# Mutating a nanobody against a PadR family regulator

Target, a bacterial PadR family transcriptional regulator: MSSKPLVAAATKPLVLAILRRGENYGYQIIQKISEISGEELSWSEPMLYPFLQRLEKDGLIRSRWKIADNKRLRRYYRLTELGLAELENERLQWFKVQAYFKALLEEARRPIATER

Starting nanobody: QVQLVESGGGSVQAGGSLRLSCAASGSTSSISMYGWFRQAPGKEREGVAALLTKSGTTYYADSVKGRFTVSLDNAKNTVYLQMNSLKPEDTALYYCAAVRNIYRSDDFEKLVDYWGQGTQVTVSA

Structure prediction before any mutation:
Amino acid sequence: MSSKPLVAAATKPLVLAILRRGENYGYQIIQKISEISGEELSWSEPMLYPFLQRLEKDGLIRSRWKIADNKRLRRYYRLTELGLAELENERLQWFKVQAYFKALLEEARRPIATER
Amino acid sequence: QVQLVESGGGSVQAGGSLRLSCAASGSTSSISMYGWFRQAPGKEREGVAALLTKSGTTYYADSVKGRFTVSLDNAKNTVYLQMNSLKPEDTALYYCAAVRNIYRSDDFEKLVDYWGQGTQVTVSA
């Protein structure tokens, strides 16, 4: 399952949603999206890291280097206040489209009117 | 290309100080981060300190925070690691490292494009 345009449009809200739950380094984000999607979404490092760079440049996330549990120096990302606000805006827009879709599909379930 | 040459290692008693130097040469304007790693005998190499060249922001492993200071002299293209209050646990081969693109990976060691040869630090009890 993957419409390339739909997956691309979902990347931003999904990354922000993962980071709302806690600070993560990039590989953890790749693992988390794979788990949540039942391996239907498989983000790669060449795709994800430039995207994270863009989000940080836009002020939506911030990163820092720290030692992880395995004593490796890793780059962790977290949401900023602006990033949290953007996530809520993205969530509302996705739910809005879903509501439109649901309404139209329920209307489509009405019997077709007979001719006059 | 970038070349990194460490110096300043040696033997010191616990509580002493050493200052390591890492002279960078070549196309150093492309470097966005310098760092120090160390590897003790029989152990995995570990990150010690890092410095972003653009902002000057520094990062330290918890085990050295407050005792070690990383700095950069842009005019000399030289990275320093000032090591104070040294402990026997700090005994290791210390490596200078340089990174061009910090957005290639979330793992500092995987980011390293250029390594120095290492300089030995020995701290006796």
């Amino acid at each position: 399952m993957s419409s390339k345009p739909l997956v691309a449009a979902a990347t931003k809200p999904l990354v922000l949603a993962i980071l709302r739950r806690g600070e993560n380094y990039g590989y953890q984000i790749i693992q988390k999206i794979s788990e949540i999607s039942g391996e239907e979404l498989s983000w790669s490092e060449p795709m994800l890291y430039p995207f994270l760079q863009r989000l940080e440049k836009d002020g939506l996330i911030r990163s820092r280097w720290k030692i992880a549990d395995n004593k490796r120096l890793r780059r962790y990302y977290r949401l900023t206040e602006l990033g949290l606000a953007e996530l809520e805006n993205e969530r509302l827009q996705w739910f809005k489209v879903q509501a439109y879709f649901k309404a139209l599909l329920e209307e489509a379930r009405r019997p077709i009117a007979t001719e006059r | 290309q970038v070349q990194l040459v460490e110096s300043g290692g040696g033997s010191v008693q616990a509580g002493g100080s050493l200052r390591l130097s890492c002279a960078a040469s070549g196309s150093t304007s492309s470097i966005s981060m310098y760092g120090w790693f160390r590897q003790a005998p029989g152990k995995e190499r570990e990150g010690v300190a890092a410095l972003l060249t653009k902002s000057g922001t520094t990062y330290y492993a918890d085990s050295v925070k407050g005792r070690f200071t990383v700095s950069l002299d842009n005019a000399k293209n030289t990275v320093y690691l000032q090591m104070n209050s040294l402990k026997p646990e700090d005994t290791a081969l210390y490596y200078c490292a340089a990174v061009r693109n910090i957005y290639r990976s979330d793992d500092f060691e995987k980011l390293v494009d250029y390594w120095g040869q290492g300089t030995q630090v020995t701290v006796s009890a």

The site combined target strands bearing W65, I67 and R72 to R75 with helical residues including G26, Y27, Y49 and Q53. The nanobody met it mainly through CDR3, with support from CDR1, CDR2 and the framework. Numbering is sequential along each chain and follows no antibody scheme.

All structures and effects on binding were computed, and none was measured. In each round, a script mutated the best design so far, the incumbent, and the variant was compared with it.

## CDR3 against the helices and strand arginines

Round 1 made D106L. Binder D106 had hydrogen-bonded to the backbone of target G26 and Y27 and to target Y49, while lying against target Y25, G26 and Y49. It also formed a salt bridge with target R74 and paired its backbone with that of target R75. The variant ranked far lower and was dropped. No reliable pose emerged, plausibly because a leucine side chain can neither accept hydrogen bonds nor balance an arginine's charge.

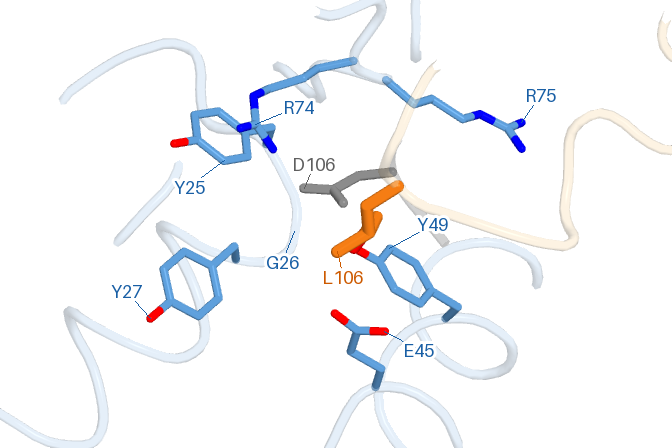
D106L near target G26, Y27, Y49 and R74, with the old side chain gray, the new one orange and target residues blue. Throughout, dashed lines are the polar contacts of just the one model drawn; the text counts only contacts that most of the models share.

Round 2 combined S105I with D106V. Binder S105 had only grazed target Y49 and W65, whereas D106 held its polar network. The calculation strongly disfavored the pair, and the binder could not be placed with confidence. Loss of the carboxylate was the likelier cause, although the isoleucine was not tested separately.

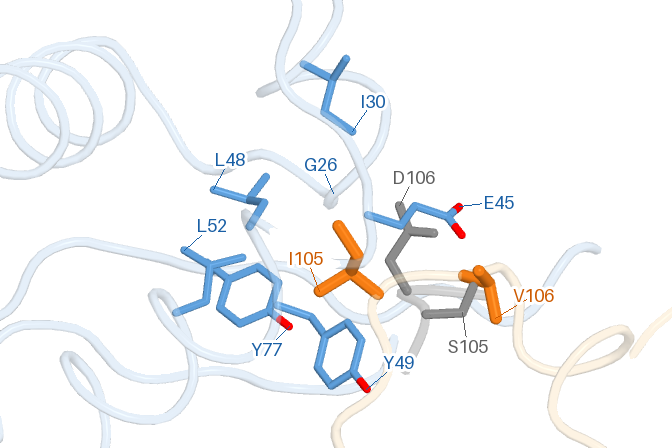
S105I and D106V near target G26, E45 and Y49.

Round 3 tested D107L, replacing an aspartate that formed salt bridges with target R72 and R74. The mutation was predicted to improve binding, and the variant became the incumbent. Binder L107 packed against both arginines. An arginine has a hydrocarbon stem beneath its charged tip, and covering that surface may have been worth more than ion pairs that compete with water.

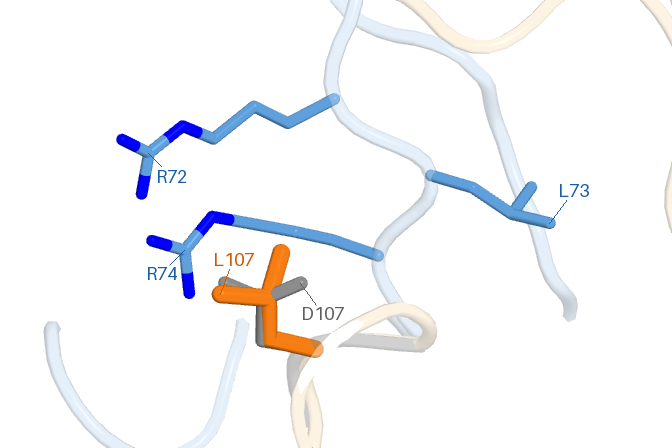
D107L beside target R72, L73 and R74.

Round 4 paired D106S with L111Y, shortening the side chain that reached target G26, Y27 and R74 and enlarging one that rested on target W65. The variant ranked far below the incumbent and had no dependable pose. Serine was probably a poor substitute for the charged aspartate, though tyrosine's bulk may also have mattered.

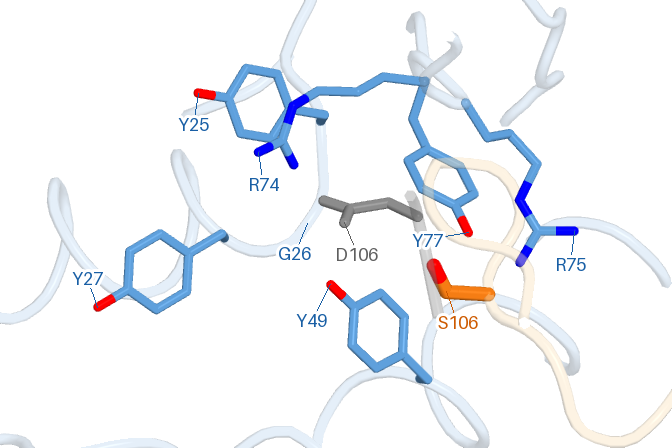
D106S laid onto the earlier design's pose, near target G26, Y27, Y49 and R74.

Round 5 introduced A50G and F108Y. Both original residues had touched target L73, and binder F108 also made a backbone hydrogen bond with it. The pair was predicted to impair binding severely, and the binder's placement became uncertain. Glycine may have loosened the packing, or the added hydroxyl may have fitted badly in nonpolar surroundings.

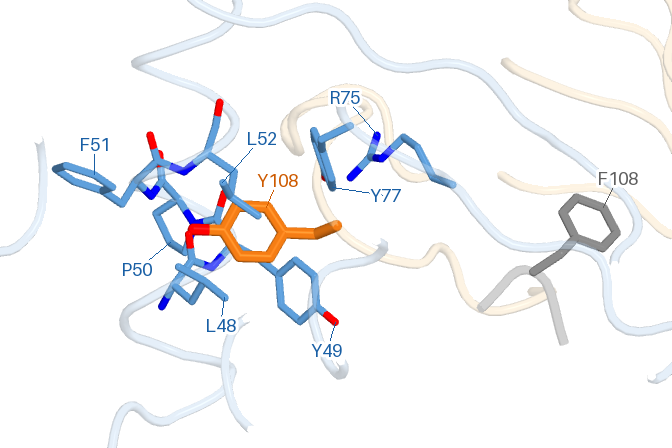
F108Y laid onto the earlier design's pose, with target Y49, L52 and R75.

Round 6 made D106N and L111I, neutralizing the partner of target R74 and reshaping a contact with target W65. The variant ranked lower and adopted a different pose. Binder N106 touched and hydrogen-bonded to target Y27, while I111 only brushed target K71 and R72. Because asparagine resembles aspartate in shape, this suggested a need for the charge, though the two mutations were not separated.

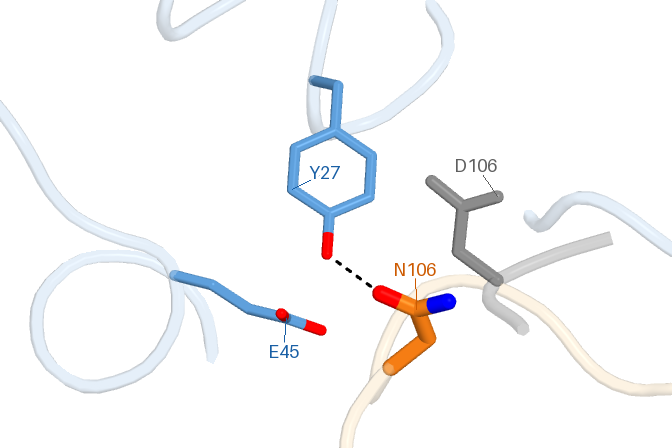
D106N near target Y27 and E45, with the old binder laid onto the new pose.

## CDR2 and CDR3 around target W65 and R75

Round 7 brought Y59I and Y103W. Binder Y59 had lain against target W65, and Y103 against target Q53 and R75. The calculation favored the pair, and both mutations were carried forward. Binder I59 reached target K66 and I67 as well as W65, while W103 offered a larger ring to the same partners as before. Elsewhere, binder E109 gained a salt bridge with target R72, and binder D62 came near the like-charged target D69. Broader packing was a plausible explanation, but neither mutation could be credited alone.

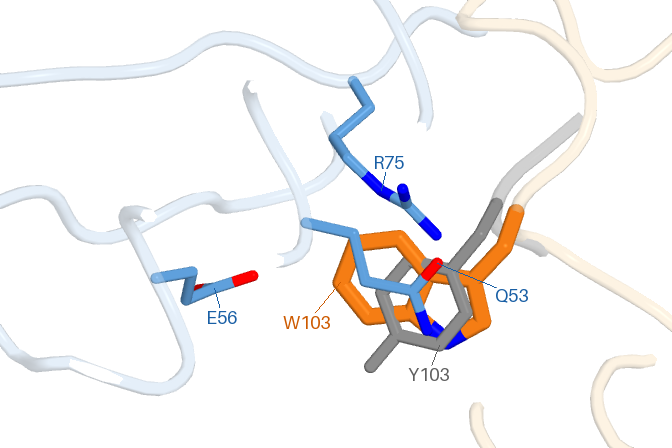
Y103W beside target Q53, E56 and R75.

Round 8 tested D106I with L107E. Binder D106 had contacted target Y25 and Y49 and hydrogen-bonded to the G26 backbone, and binder L107 had covered target R72 and R74. This combination was disfavored. Binder I106 packed into the site and kept the backbone bond to target R75 but lost the bond to G26, while binder E107 formed salt bridges with target R72 and R74. An acid next door apparently could not replace the one at position 106.

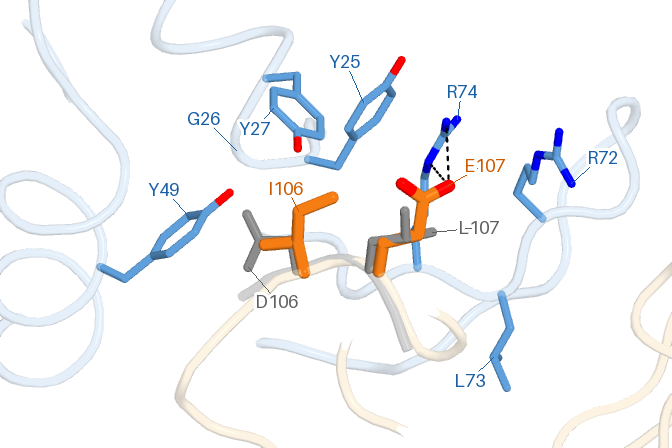
D106I and L107E near target G26, Y49, R72 and R74.

Round 9 made L52F and F108L, at residues that had packed against target W65 and L73, respectively. The variant ranked far lower. Both new side chains kept those partners, but binder M33 and F37 lost contact with target L73, and binder I59 with target K66. Redistributing bulk seemed to have disturbed the surrounding packing.

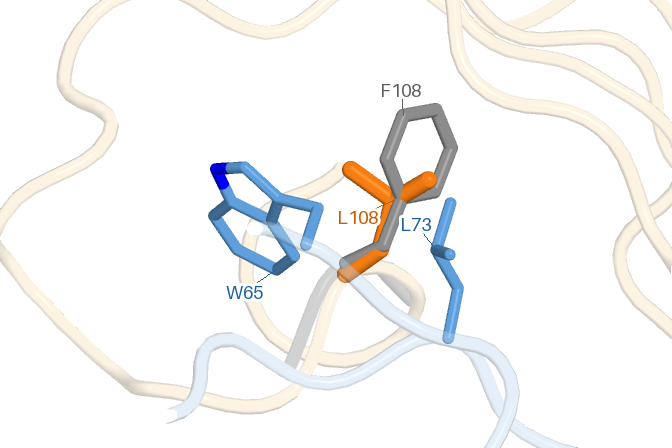
F108L beside target W65 and L73.

Round 10 tested I102Q. The isoleucine had touched target W65 and R75, with a backbone hydrogen bond to the latter. The ranking was essentially unchanged, and the incumbent stayed. Glutamine kept the R75 contacts and added hydrogen bonds to both target residues, while binder M33 lost touch with target L73. The new bonds may only have offset the cost of desolvating an amide and giving up some packing.

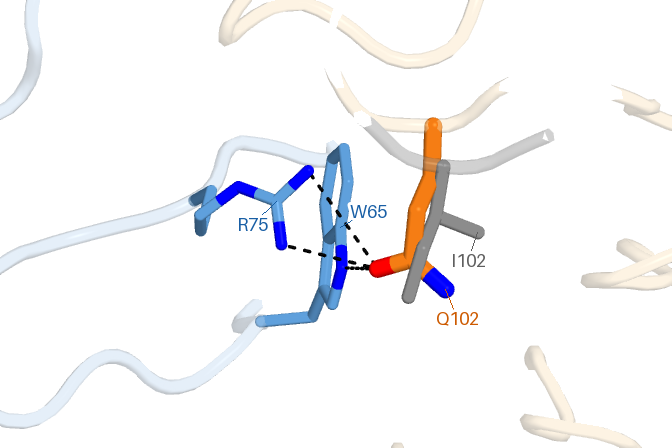
I102Q beside target W65 and R75.

## CDR3 around target Y49 and R74

Round 11 combined V99A and R104Y. Binder V99 had no consistent target contact, and R104 only skimmed target Y49. The variant ranked higher and became the incumbent. Neither new residue engaged the target more closely, and binder I102 lost its contact with target W65, so the contacts did not explain the gain.

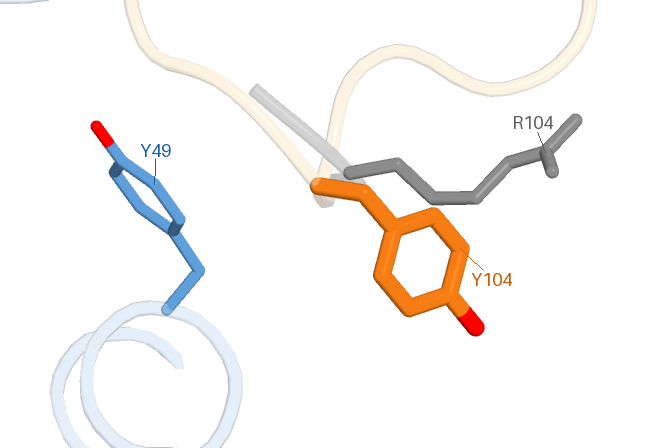
R104Y near target Y49.

Round 12 made Y104M and D106E, altering a glancing contact with target Y49 and lengthening the acid bonded to target G26 and Y27. Predicted binding was greatly impaired. Binder M104 remained peripheral. E106 kept its bonds to target Y49, R74 and R75, but lost those to the G26 and Y27 backbone and approached the negatively charged target E45. Charge alone thus appeared insufficient, since the extra methylene probably misplaced the carboxylate.

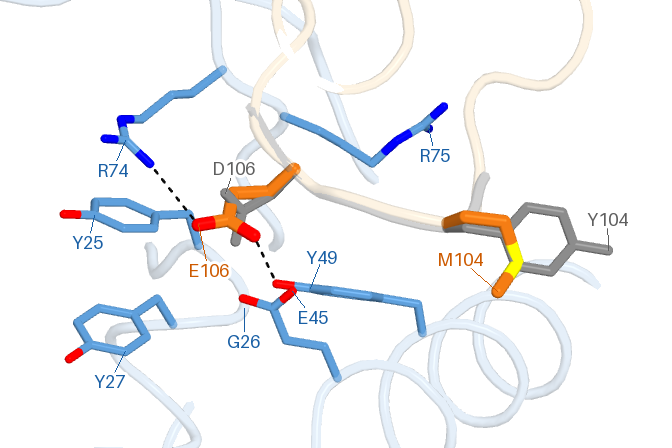
Y104M and D106E near target G26, Y27, E45, Y49 and R74.

Round 13 changed the same residues, one at the edge of target Y49 and one within the polar network, through Y104G and D106Y. The calculation disfavored the variant. Binder G104 made little contact. Y106 lay against target Y25, Y27, Y49 and R74 and kept the backbone pairing with R75, but the added packing apparently did not repay the lost hydrogen bonds and salt bridge.

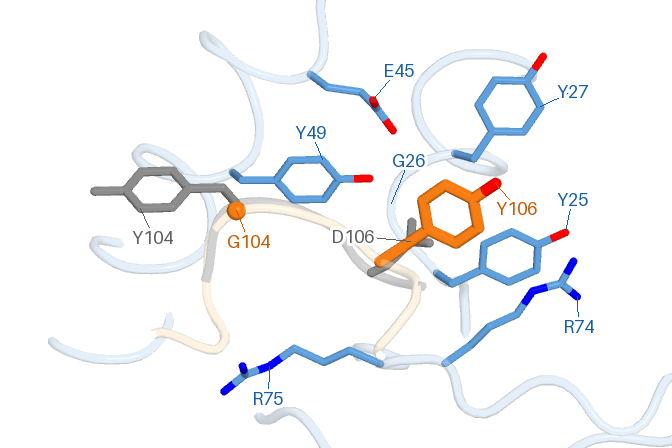
Y104G and D106Y near target Y25, Y27, Y49 and R74.

Round 14 tested L107I on the leucine spanning target R72 and R74. The isomer ranked lower. Binder I107 retained only target R74, and binder D106 lost its salt bridge to that arginine while gaining contact with target R75. Branching closer to the backbone may have reduced the side chain's reach and unsettled its neighbor.

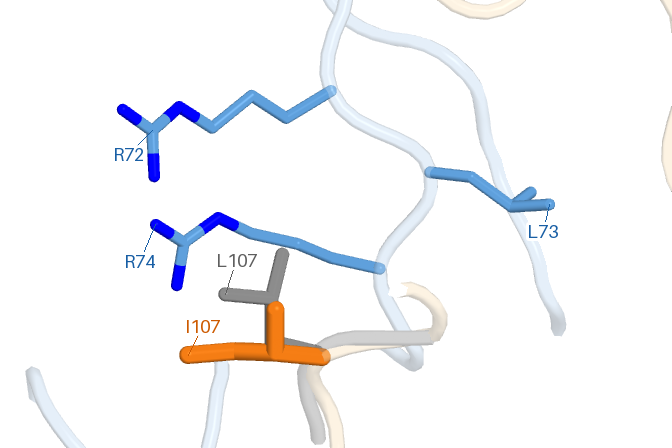
L107I beside target R72, L73 and R74.

Round 15 paired D106E with L107D, changing the aspartate bonded to target G26 and Y27 and the leucine on target R72 and R74. The pair was strongly disfavored. Binder D107 formed salt bridges with both arginines, while E106 lacked the bonds to target G26, Y27 and R74 and sat near target E45. A misplaced carboxylate probably compounded the reversal of round 3.

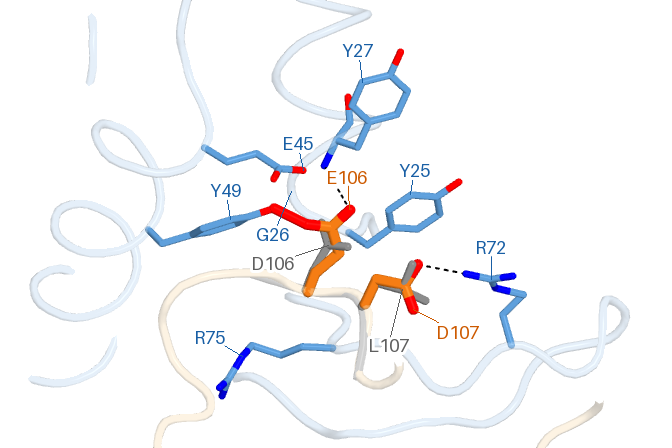
D106E and L107D near target Y27, E45, Y49 and R72.

## The strand face and its flanks

Round 16 combined L52F, at a contact with target W65, and D106Y, at the network around target G26, Y49 and R74. The variant ranked far lower and yielded no trustworthy pose. Each mutation had already appeared in a disfavored pair, and crowding and lost polar bonds may both have contributed here.

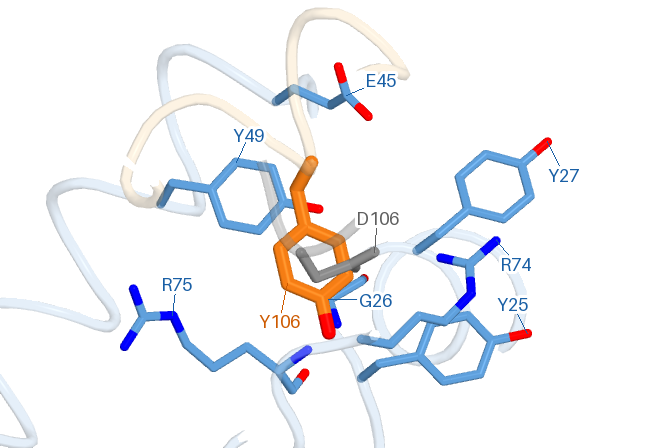
D106Y laid onto the earlier design's pose, near target G26, Y27, Y49 and R74.

Round 17 made W103Y and K110Y. Binder W103 had rested on target Q53 and R75, and K110 had formed a salt bridge with target E45. The mutations were predicted to impair binding greatly. The pose shifted, leaving binder Y103 without steady contact while Y110 packed against target W65 and L73 and paired with the L73 backbone. The framework traded contacts too, with binder F37 moving from target L73 to N70 and K71. Losing these holds on the helices may have let the binder slide.

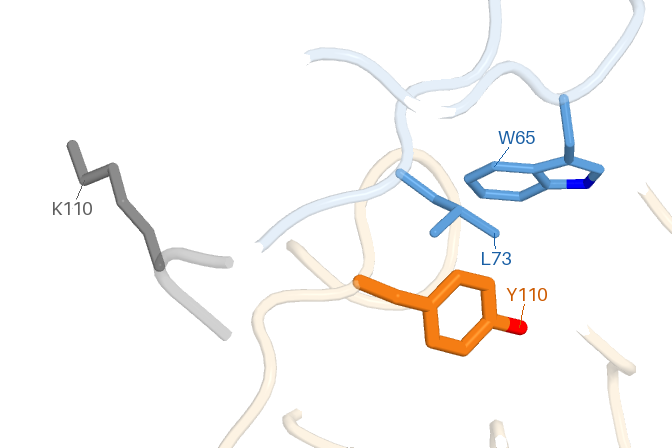
K110Y near target W65 and L73, with the old binder laid onto the new pose.

Round 18 tested I59V and L107Y, at residues that had covered target W65, K66 and I67, and target R72 and R74, respectively. The variant ranked about level with the incumbent, which was retained. Both replacements kept the same partners, suggesting some tolerance in size as long as that packing survived.

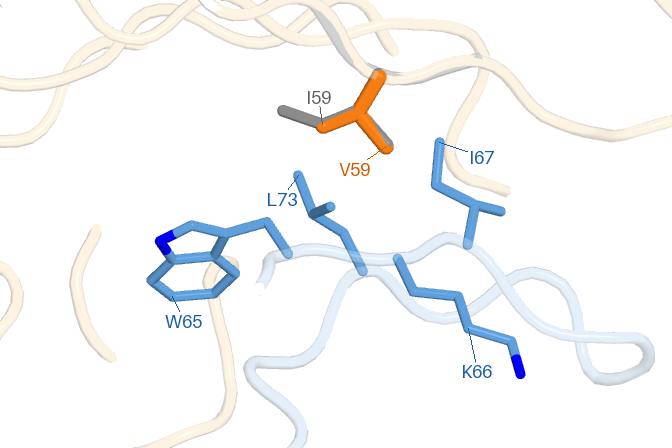
I59V beside target W65, K66 and I67.

## The interface as a whole

The best design arose in round 11 and carried Y59I, V99A, Y103W, R104Y and D107L. It ranked far higher than the starting nanobody, and its interface was predicted with confidence.

Final sequence: QVQLVESGGGSVQAGGSLRLSCAASGSTSSISMYGWFRQAPGKEREGVAALLTKSGTTIYADSVKGRFTVSLDNAKNTVYLQMNSLKPEDTALYYCAAARNIWYSDLFEKLVDYWGQGTQVTVSA

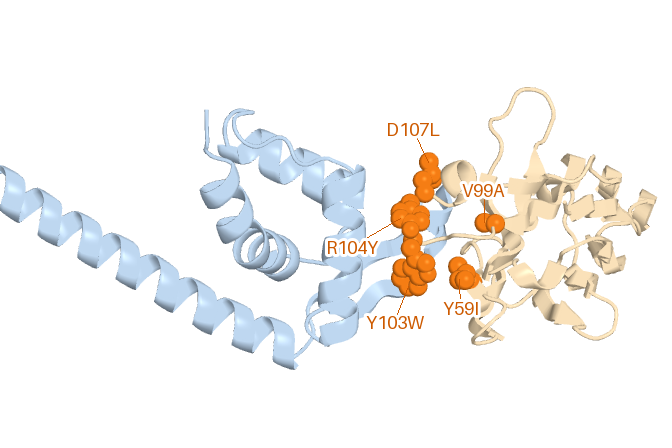
The final complex, with the target pale blue, the binder pale orange and side chains that differ from the start as orange spheres.

Above all, the predictions favored aspartate at binder position 106, where a short acid could engage the backbone of target G26 and Y27 along with Y49 and R74. Every variant that replaced it ranked lower, although only leucine was tested alone. At binder 107, they favored a side chain that packed across target R72 and R74: leucine outranked aspartate and isoleucine, and tyrosine was tolerated alongside I59V.

Around this core, the favored designs covered target W65, I67 and L73 with nonpolar binder residues, including M33, F37, A50, L52, F108, L111 and an aliphatic side chain at 59. They also kept CDR3's backbone bonds to target L73 and R75, binder W103 on target Q53 and R75, and binder K110 opposite target E45. Much of this evidence came from paired mutations, as did the unexplained preference for binder A99 with Y104. The predictions argued against lengthening or neutralizing D106, placing an acid at 107 merely because arginines were nearby, and reshuffling bulk around target W65 and L73.